# An antibody Fv against a CopG family transcriptional regulator

The target, a Microbacteriaceae protein or possibly one domain of it: MAETDAPTKKNTGTVRLNVNLNADTANALKHIAEERQISVTEAVRRAVAVYDYIDSESRKGRRIQTSNQDREDIREFVMMG

The starting Fv: VH: QVQLVQSGAEVKKPGSSVKVSCKASGGSVRQLALSWVRQAPGQGLEWMGWIVPKGGHTNYAQKFQGRVIITADESSNTAYMELNSLKSEDTAVYYCAKILLEGFFVVPNYINQIFDIWGQGTMVTVSS VL: DIVLTQTPLSLPVSLGDQASISCRSSQSVVDSNGKNQLHWYLQKPGQSPKLLIYKASNRFSGVPDRFSGSGSGTDFTLKISRVEAEDLGVYFCSQSLSNYPVTFGAGTKLELK

Co-folded model of the target and the binder:
Amino acid sequence: MAETDAPTKKNTGTVRLNVNLNADTANALKHIAEERQISVTEAVRRAVAVYDYIDSESRKGRRIQTSNQDREDIREFVMMG
Amino acid sequence: QVQLVQSGAEVKKPGSSVKVSCKASGGSVRQLALSWVRQAPGQGLEWMGWIVPKGGHTNYAQKFQGRVIITADESSNTAYMELNSLKSEDTAVYYCAKILLEGFFVVPNYINQIFDIWGQGTMVTVSS
Amino acid sequence: DIVLTQTPLSLPVSLGDQASISCRSSQSVVDSNGKNQLHWYLQKPGQSPKLLIYKASNRFSGVPDRFSGSGSGTDFTLKISRVEAEDLGVYFCSQSLSNYPVTFGAGTKLELK
């Protein structure tokens, strides 16, 4: 395992964003990253991808729901704003 | 800033119905969650029910189930509370109140209701 | 239903006094996320209620820092460090656990001696 010859990391195809998060959001991201064994950056990528899909489906008039394994106890997520 | 403006005072006879309006400005009623709360003269506050207009969700306090209908009309940007079979005990000021939304979604029936904006109130007097 | 008991029901004060109002619930108002779903409203004479404190201790936007809330579980307190004329009115606590109907305390009237 030759670590000294590793390529220099380059910022290709990525964009650096500087954002302010409240403590609850920052802690939630850290928790997701720890539980899933992923980086905080990856946790953000996943959260944005999920939000984008769900928001798009909601704007089309689709209902966003969860259920238990037997498809009972339906809970609806109503996208606000 | 969202504002809630309610319809004027009403005098009703027992057995009749009243429909109180709550017009939103500074925001769309569709993007709100609203509750109705009443206050009898010289008494405390009593929760009646809530509406999440997006998705058509309502929940009524057991005391009013069967007598209260809460609706919203997106085209007029107005929510309504209708109370049927009025009794003298229904004499009260009726408020609409906006539920504070701390996120991008709600799960109806799992809403923690915090009322950040209130209408001015509508006095309904029920007397023969 | 969750019963909220406020004490005192009437609180005579002089301007500049410290005031303290208690709210006790018949059961815990802690939600599944560990947040106290206990809130404080002020209803000034002739006005609708206005939000002061939410989730026990969070001051709502525009509420002066002389107002503070504390407590957890079943026992909650609202304090006013120096009462001003604009603070007079009736204070209500409210609980909003999602699996229960919203309920309010009977109110505490803050009034001049």

The site centres on the target's strand from Arg75 to Met79 and its tail, Met80 and Gly81. CDR-H3 lies alongside, with heavy Phe104 and Val106 pairing backbone to backbone with target Met80 and Val78. CDR-H2 also touches the strand, and CDR-H1 meets the tail.

Binder residues are labelled heavy or light and numbered sequentially along each chain. All structures and outcomes here are computed predictions, with no binding measured. Each candidate modifies the current lead, initially the starting Fv.

## CDR-H2 and CDR-H3 along the strand

The first candidate changes heavy valine 52 to glycine, lysine 54 to leucine and glycine 55 to alanine. Predicted binding is weaker, and the starting design stays. The original residues touch target Met80, Val78, Met79 and Arg63. The mutant cannot be placed reliably, so loss of that support is only a possible explanation.

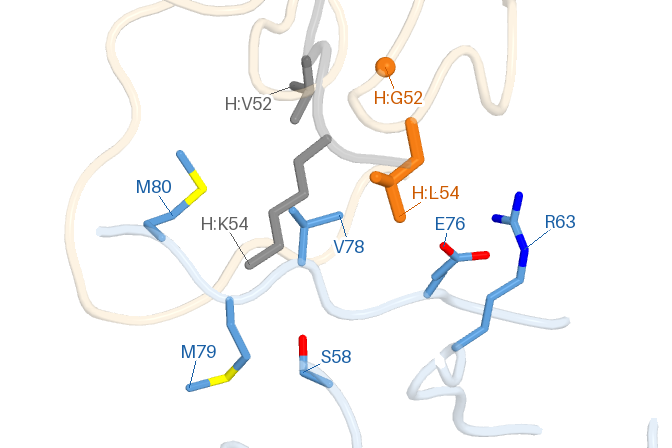
Heavy lysine 54 to leucine and valine 52 to glycine near target Val78 and Met80, with old side chains gray, new ones orange and target residues blue. Here and below, any dashes link polar atoms that lie close in one sampled model; some don't hold up in repeat predictions, and the text doesn't count them.

Next come heavy valine 52 to isoleucine, phenylalanine 104 to glycine and proline 108 to threonine. Computed binding goes up, making this the current lead. Heavy Ile52 rests against target Val78 instead of Met80, and heavy Gly104 gives up target Tyr51 but keeps its backbone bond. Where proline touched target Val78, heavy Thr108 hydrogen-bonds to the backbone of target Glu76. Threonine has the amide hydrogen that proline lacks and may extend the strand pairing, though no mutation is tested alone.

Elsewhere, heavy Asn109 gains a bond to the target Ile74 backbone and light Lys55 a salt bridge to target Asp24, while heavy Tyr110 loses its hydrogen bond to target Arg75.

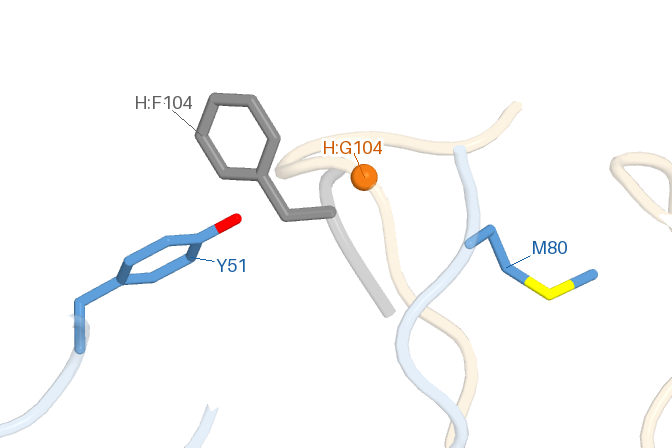
Heavy phenylalanine 104 to glycine, beside target Tyr51 and Met80.

Changing heavy leucine 32 to tyrosine and phenylalanine 105 to isoleucine is predicted to diminish binding, and neither is kept. Heavy position 32 only grazes target Met80 either way, and heavy Ile105 still meets target Phe77 and Met79. The contacts leave the decline unexplained, though a broad ring may cover these residues better.

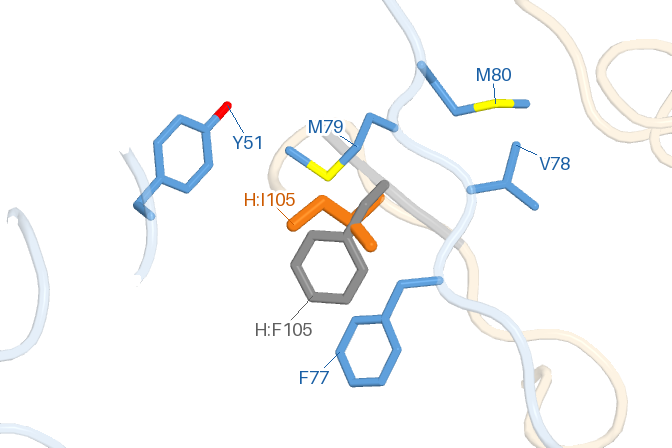
Heavy phenylalanine 105 to isoleucine, beside target Phe77 and Met79.

A candidate with heavy glycine 103 to serine, glycine 104 to proline and valine 106 to isoleucine is inferior by the score and is set aside. Heavy position 103 still makes no lasting contact. Heavy Pro104 reaches target Tyr51, and heavy Ile106 leans on target Met80 rather than Val78. Their backbone bonds survive, but the links to target Ile74 and Asp24 disappear, suggesting that the added bulk shifts the fit.

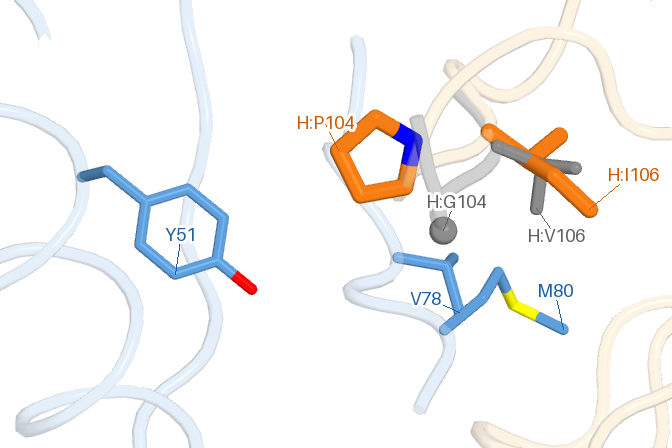
Heavy valine 106 to isoleucine and glycine 104 to proline, with target Tyr51, Val78 and Met80.

With heavy isoleucine 52 to methionine and tyrosine 110 to tryptophan, computed binding goes down sharply, so the current lead stands. The old residues lie against target Val78 and Arg75, respectively. Longer or bulkier replacements may not fit, but there is no dependable structure to check.

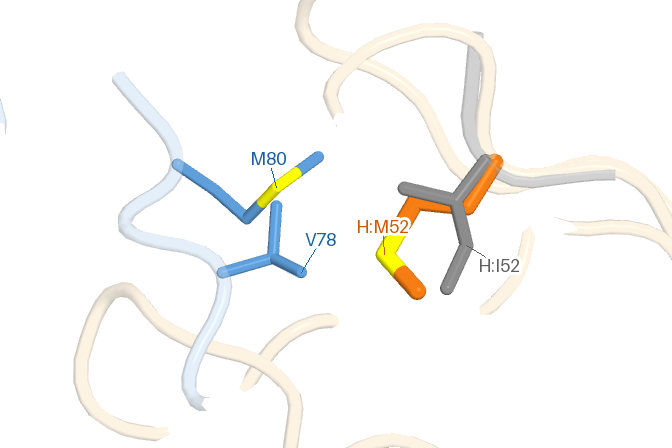
Heavy isoleucine 52 to methionine, near target Val78 and Met80.

Mutating heavy leucine 32 to glutamate and valine 106 to proline is predicted to be highly deleterious, and both are discarded. The binding geometry becomes uncertain. Proline cannot donate a backbone hydrogen bond, so it could break the pairing of heavy Val106 with target Val78. Glutamate may also bring an unwelcome charge near target Met80.

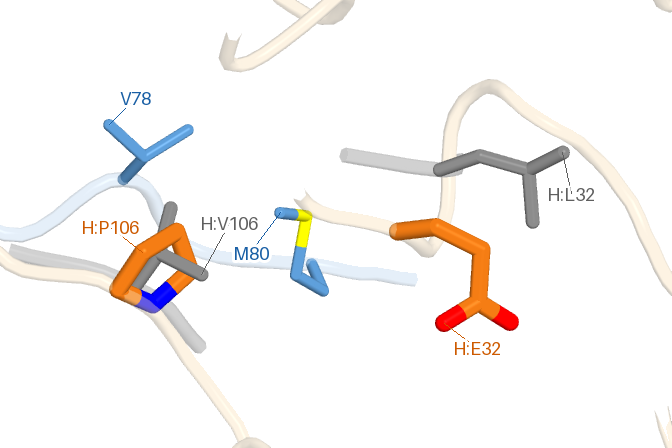
Heavy valine 106 to proline and leucine 32 to glutamate, near target Val78 and Met80.

Another candidate combines heavy glycine 55 to glutamine, valine 107 to lysine and asparagine 109 to aspartate. Its predicted binding is weaker, and it is dropped. Heavy Gln55 bonds to target Arg63, and heavy Asp109 exchanges target Ile74 for a salt bridge with Arg75. However, heavy Lys107 keeps target Phe77 but loses Arg75, and heavy His57 and Thr108 lose hydrogen bonding to target Glu76. The new polar contacts apparently do not repay these losses.

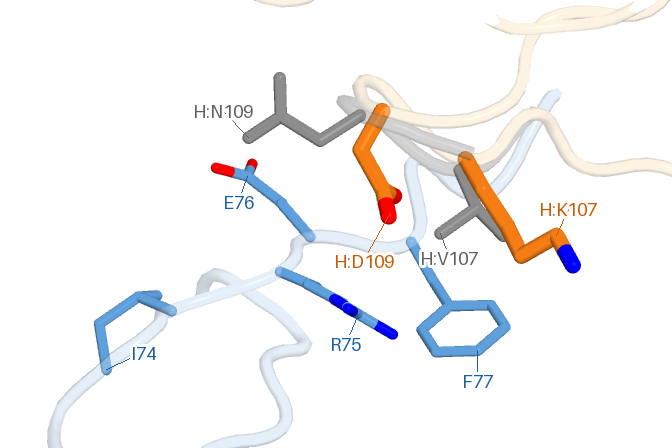
Heavy valine 107 to lysine and asparagine 109 to aspartate, along target Ile74 to Phe77.

## The target's methionines and the charged flanks

Heavy phenylalanine 105 to leucine, with light lysine 55 to tyrosine, is predicted to diminish binding greatly and is not adopted. No trustworthy arrangement emerges. The pair removes both the ring against target Phe77 and Met79 and the charge facing target Asp24, and either loss could matter.

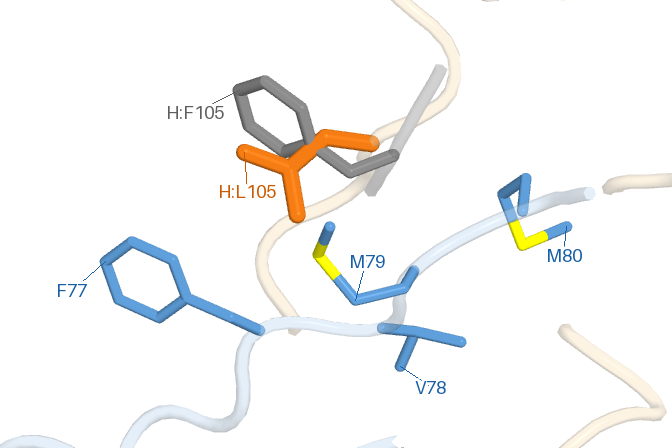
Heavy phenylalanine 105 to leucine, near target Phe77 and Met79.

Heavy leucine 32 to methionine, with heavy leucine 101 to valine, is predicted to boost binding and joins the current lead. As before, heavy position 32 brushes target Met80 and heavy position 101 sits against it. Heavy Asn109 loses its bond to target Ile74, so the contacts offer no clear reason for the gain.

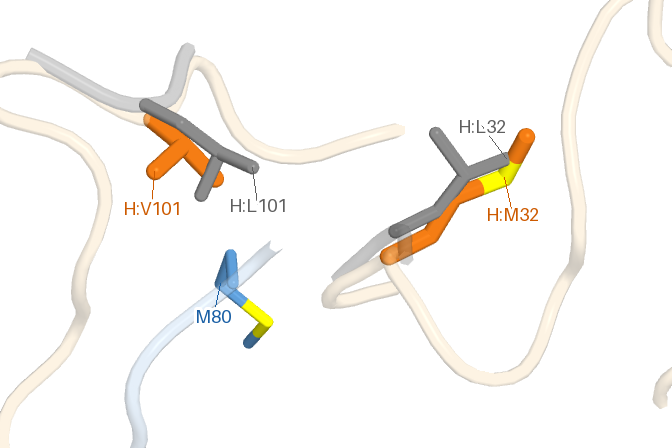
Heavy leucine 101 to valine and leucine 32 to methionine, around target Met80.

On its own, heavy tyrosine 110 to aspartate is predicted to be beneficial and is carried forward. Aspartate preserves the contact with target Arg75 and adds a salt bridge, making charge complementarity the likely cause.

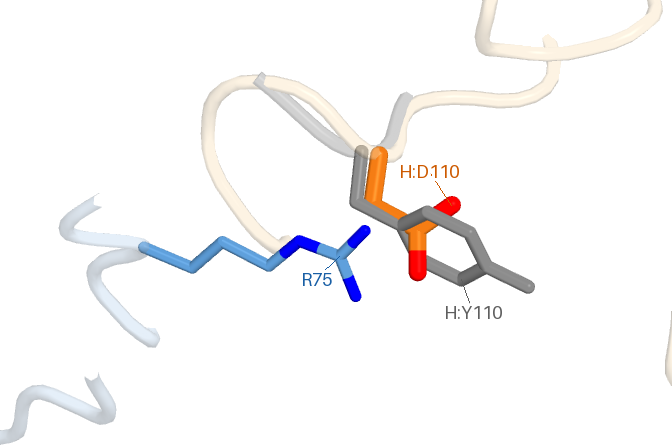
Heavy tyrosine 110 to aspartate, beside target Arg75.

When heavy phenylalanine 105 is changed to serine, computed binding goes down, so phenylalanine stays. Serine still touches target Met79 but no longer Phe77. This isolated mutation supports a preference for the aromatic ring, consistent with the isoleucine and leucine candidates.

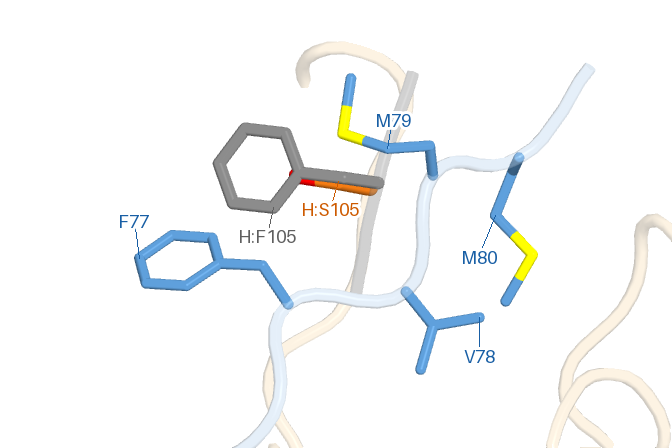
Heavy phenylalanine 105 to serine, beside target Phe77 and Met79.

The candidate bearing heavy histidine 57 to tyrosine and glycine 104 to phenylalanine is far inferior by the score and is rejected. Heavy Tyr57 keeps target Glu76 and adds Arg63 and Val78, while heavy Phe104 adds target Tyr51 and Met79. Heavy Gln31 loses its packing against target Gly81, which hardly explains so large a fall. More contacts need not mean a better prediction.

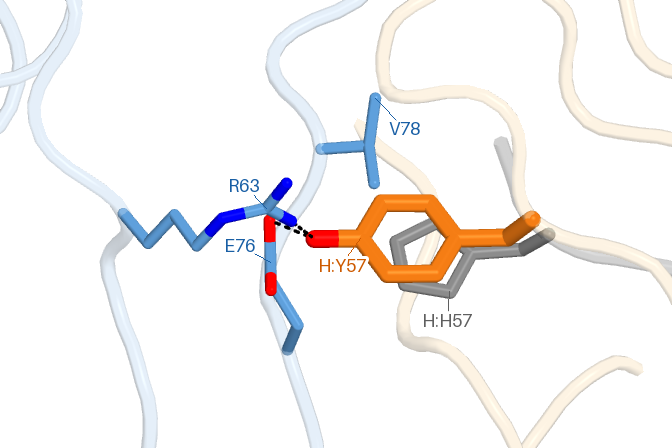
Heavy histidine 57 to tyrosine, with target Arg63, Glu76 and Val78.

After heavy alanine 33 to aspartate, lysine 54 to glycine and valine 101 to alanine, predicted binding is much weaker, leaving the current lead unchanged. The modelled complex is unreliable. Plausibly, the shortened side chains withdraw support from target Val78 through Met80, while aspartate puts a charge beside that hydrophobic methionine.

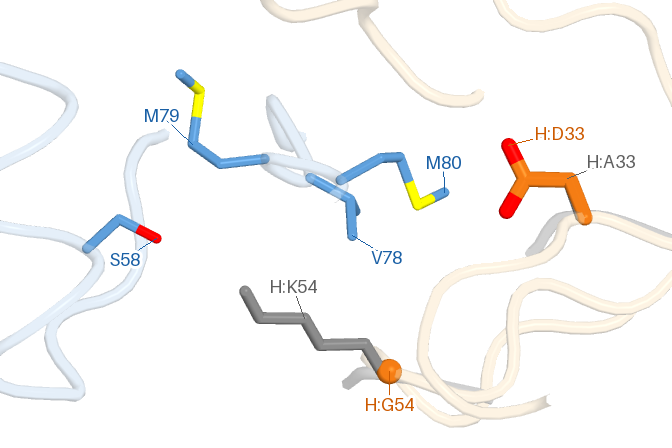
Heavy lysine 54 to glycine and alanine 33 to aspartate, overlaid on the earlier design's pose near target Val78 to Met80.

## The ends of the strand

Changing heavy valine 107 to tyrosine and asparagine 109 to glycine makes predicted binding stronger, and both enter the current lead. Heavy Tyr107 retains target Arg75 and Phe77, spreads onto target Glu76 and Thr66, and hydrogen-bonds to the latter. Heavy Gly109 merely skims target Arg75, giving up asparagine's intermittent bond to target Ile74. The salt bridge from heavy Asp110 also disappears, so the ring's wider reach, perhaps helped by glycine's flexibility, seems to outweigh the losses.

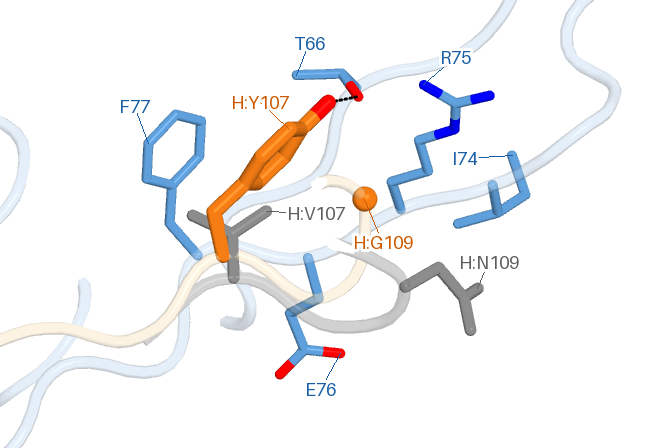
Heavy valine 107 to tyrosine and asparagine 109 to glycine, with target Thr66 and Ile74 to Phe77.

Heavy glutamine 31 to arginine is predicted to be roughly neutral, and glutamine is retained. A hydrogen bond to the target Gly81 backbone gives way to packing against target Met80, apparently an even trade.

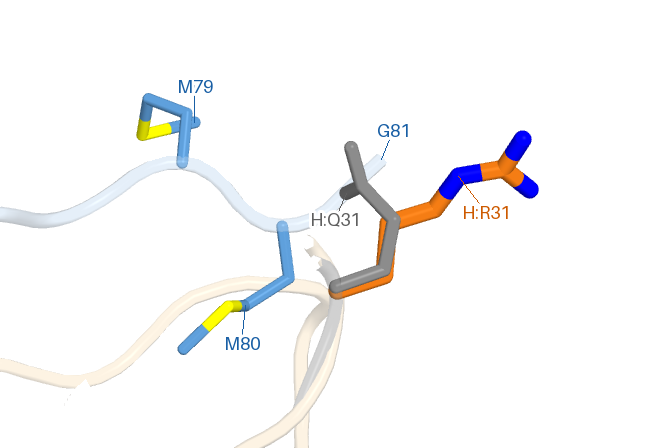
Heavy glutamine 31 to arginine, beside target Met80 and Gly81.

## The interface as a whole

The best design overall: VH: QVQLVQSGAEVKKPGSSVKVSCKASGGSVRQMALSWVRQAPGQGLEWMGWIIPKGGHTNYAQKFQGRVIITADESSNTAYMELNSLKSEDTAVYYCAKILVEGGFVYTGDINQIFDIWGQGTMVTVSS VL: DIVLTQTPLSLPVSLGDQASISCRSSQSVVDSNGKNQLHWYLQKPGQSPKLLIYKASNRFSGVPDRFSGSGSGTDFTLKISRVEAEDLGVYFCSQSLSNYPVTFGAGTKLELK

It carries heavy Met32, Ile52, Val101, Gly104, Tyr107, Thr108, Gly109 and Asp110, with the light chain unchanged. Its predicted binding is far stronger than that of the starting Fv, and its interface is modelled with confidence.

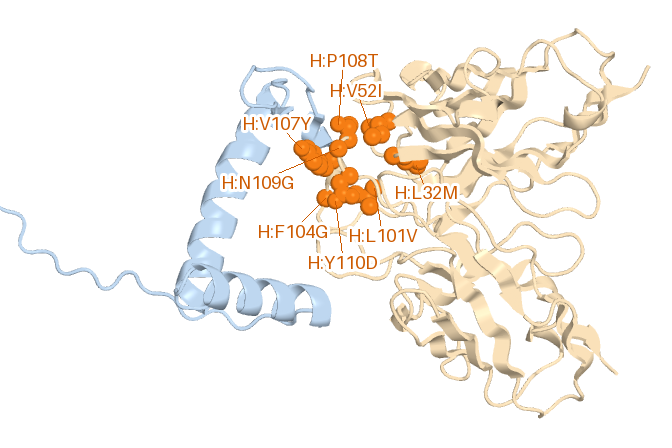
The final complex, with the target pale blue, the binder pale orange and side chains that differ from the start as orange spheres.

The predictions favor a CDR-H3 whose backbone at heavy positions 104, 106 and 108 pairs with target Met80, Val78 and Glu76, here using glycine, valine and threonine. Between them, aromatic rings at heavy 105 and 107 cover target Phe77 and reach Met79 and Thr66, respectively. Branched hydrophobic residues at heavy 52 and 101 suit target Val78 and Met80. Heavy Lys54 and His57 supply hydrogen bonds along the strand, and light Lys35 and Lys55 complement target Asp24, although heavy Glu102 leaves a like charge nearby.

The predictions disfavor losing the ring at heavy 105. Less certainly, because these mutations came in combinations, they argue against proline at heavy 106, bulk at heavy 104, acidic residues near target Met80 and stripping side chains from CDR-H2.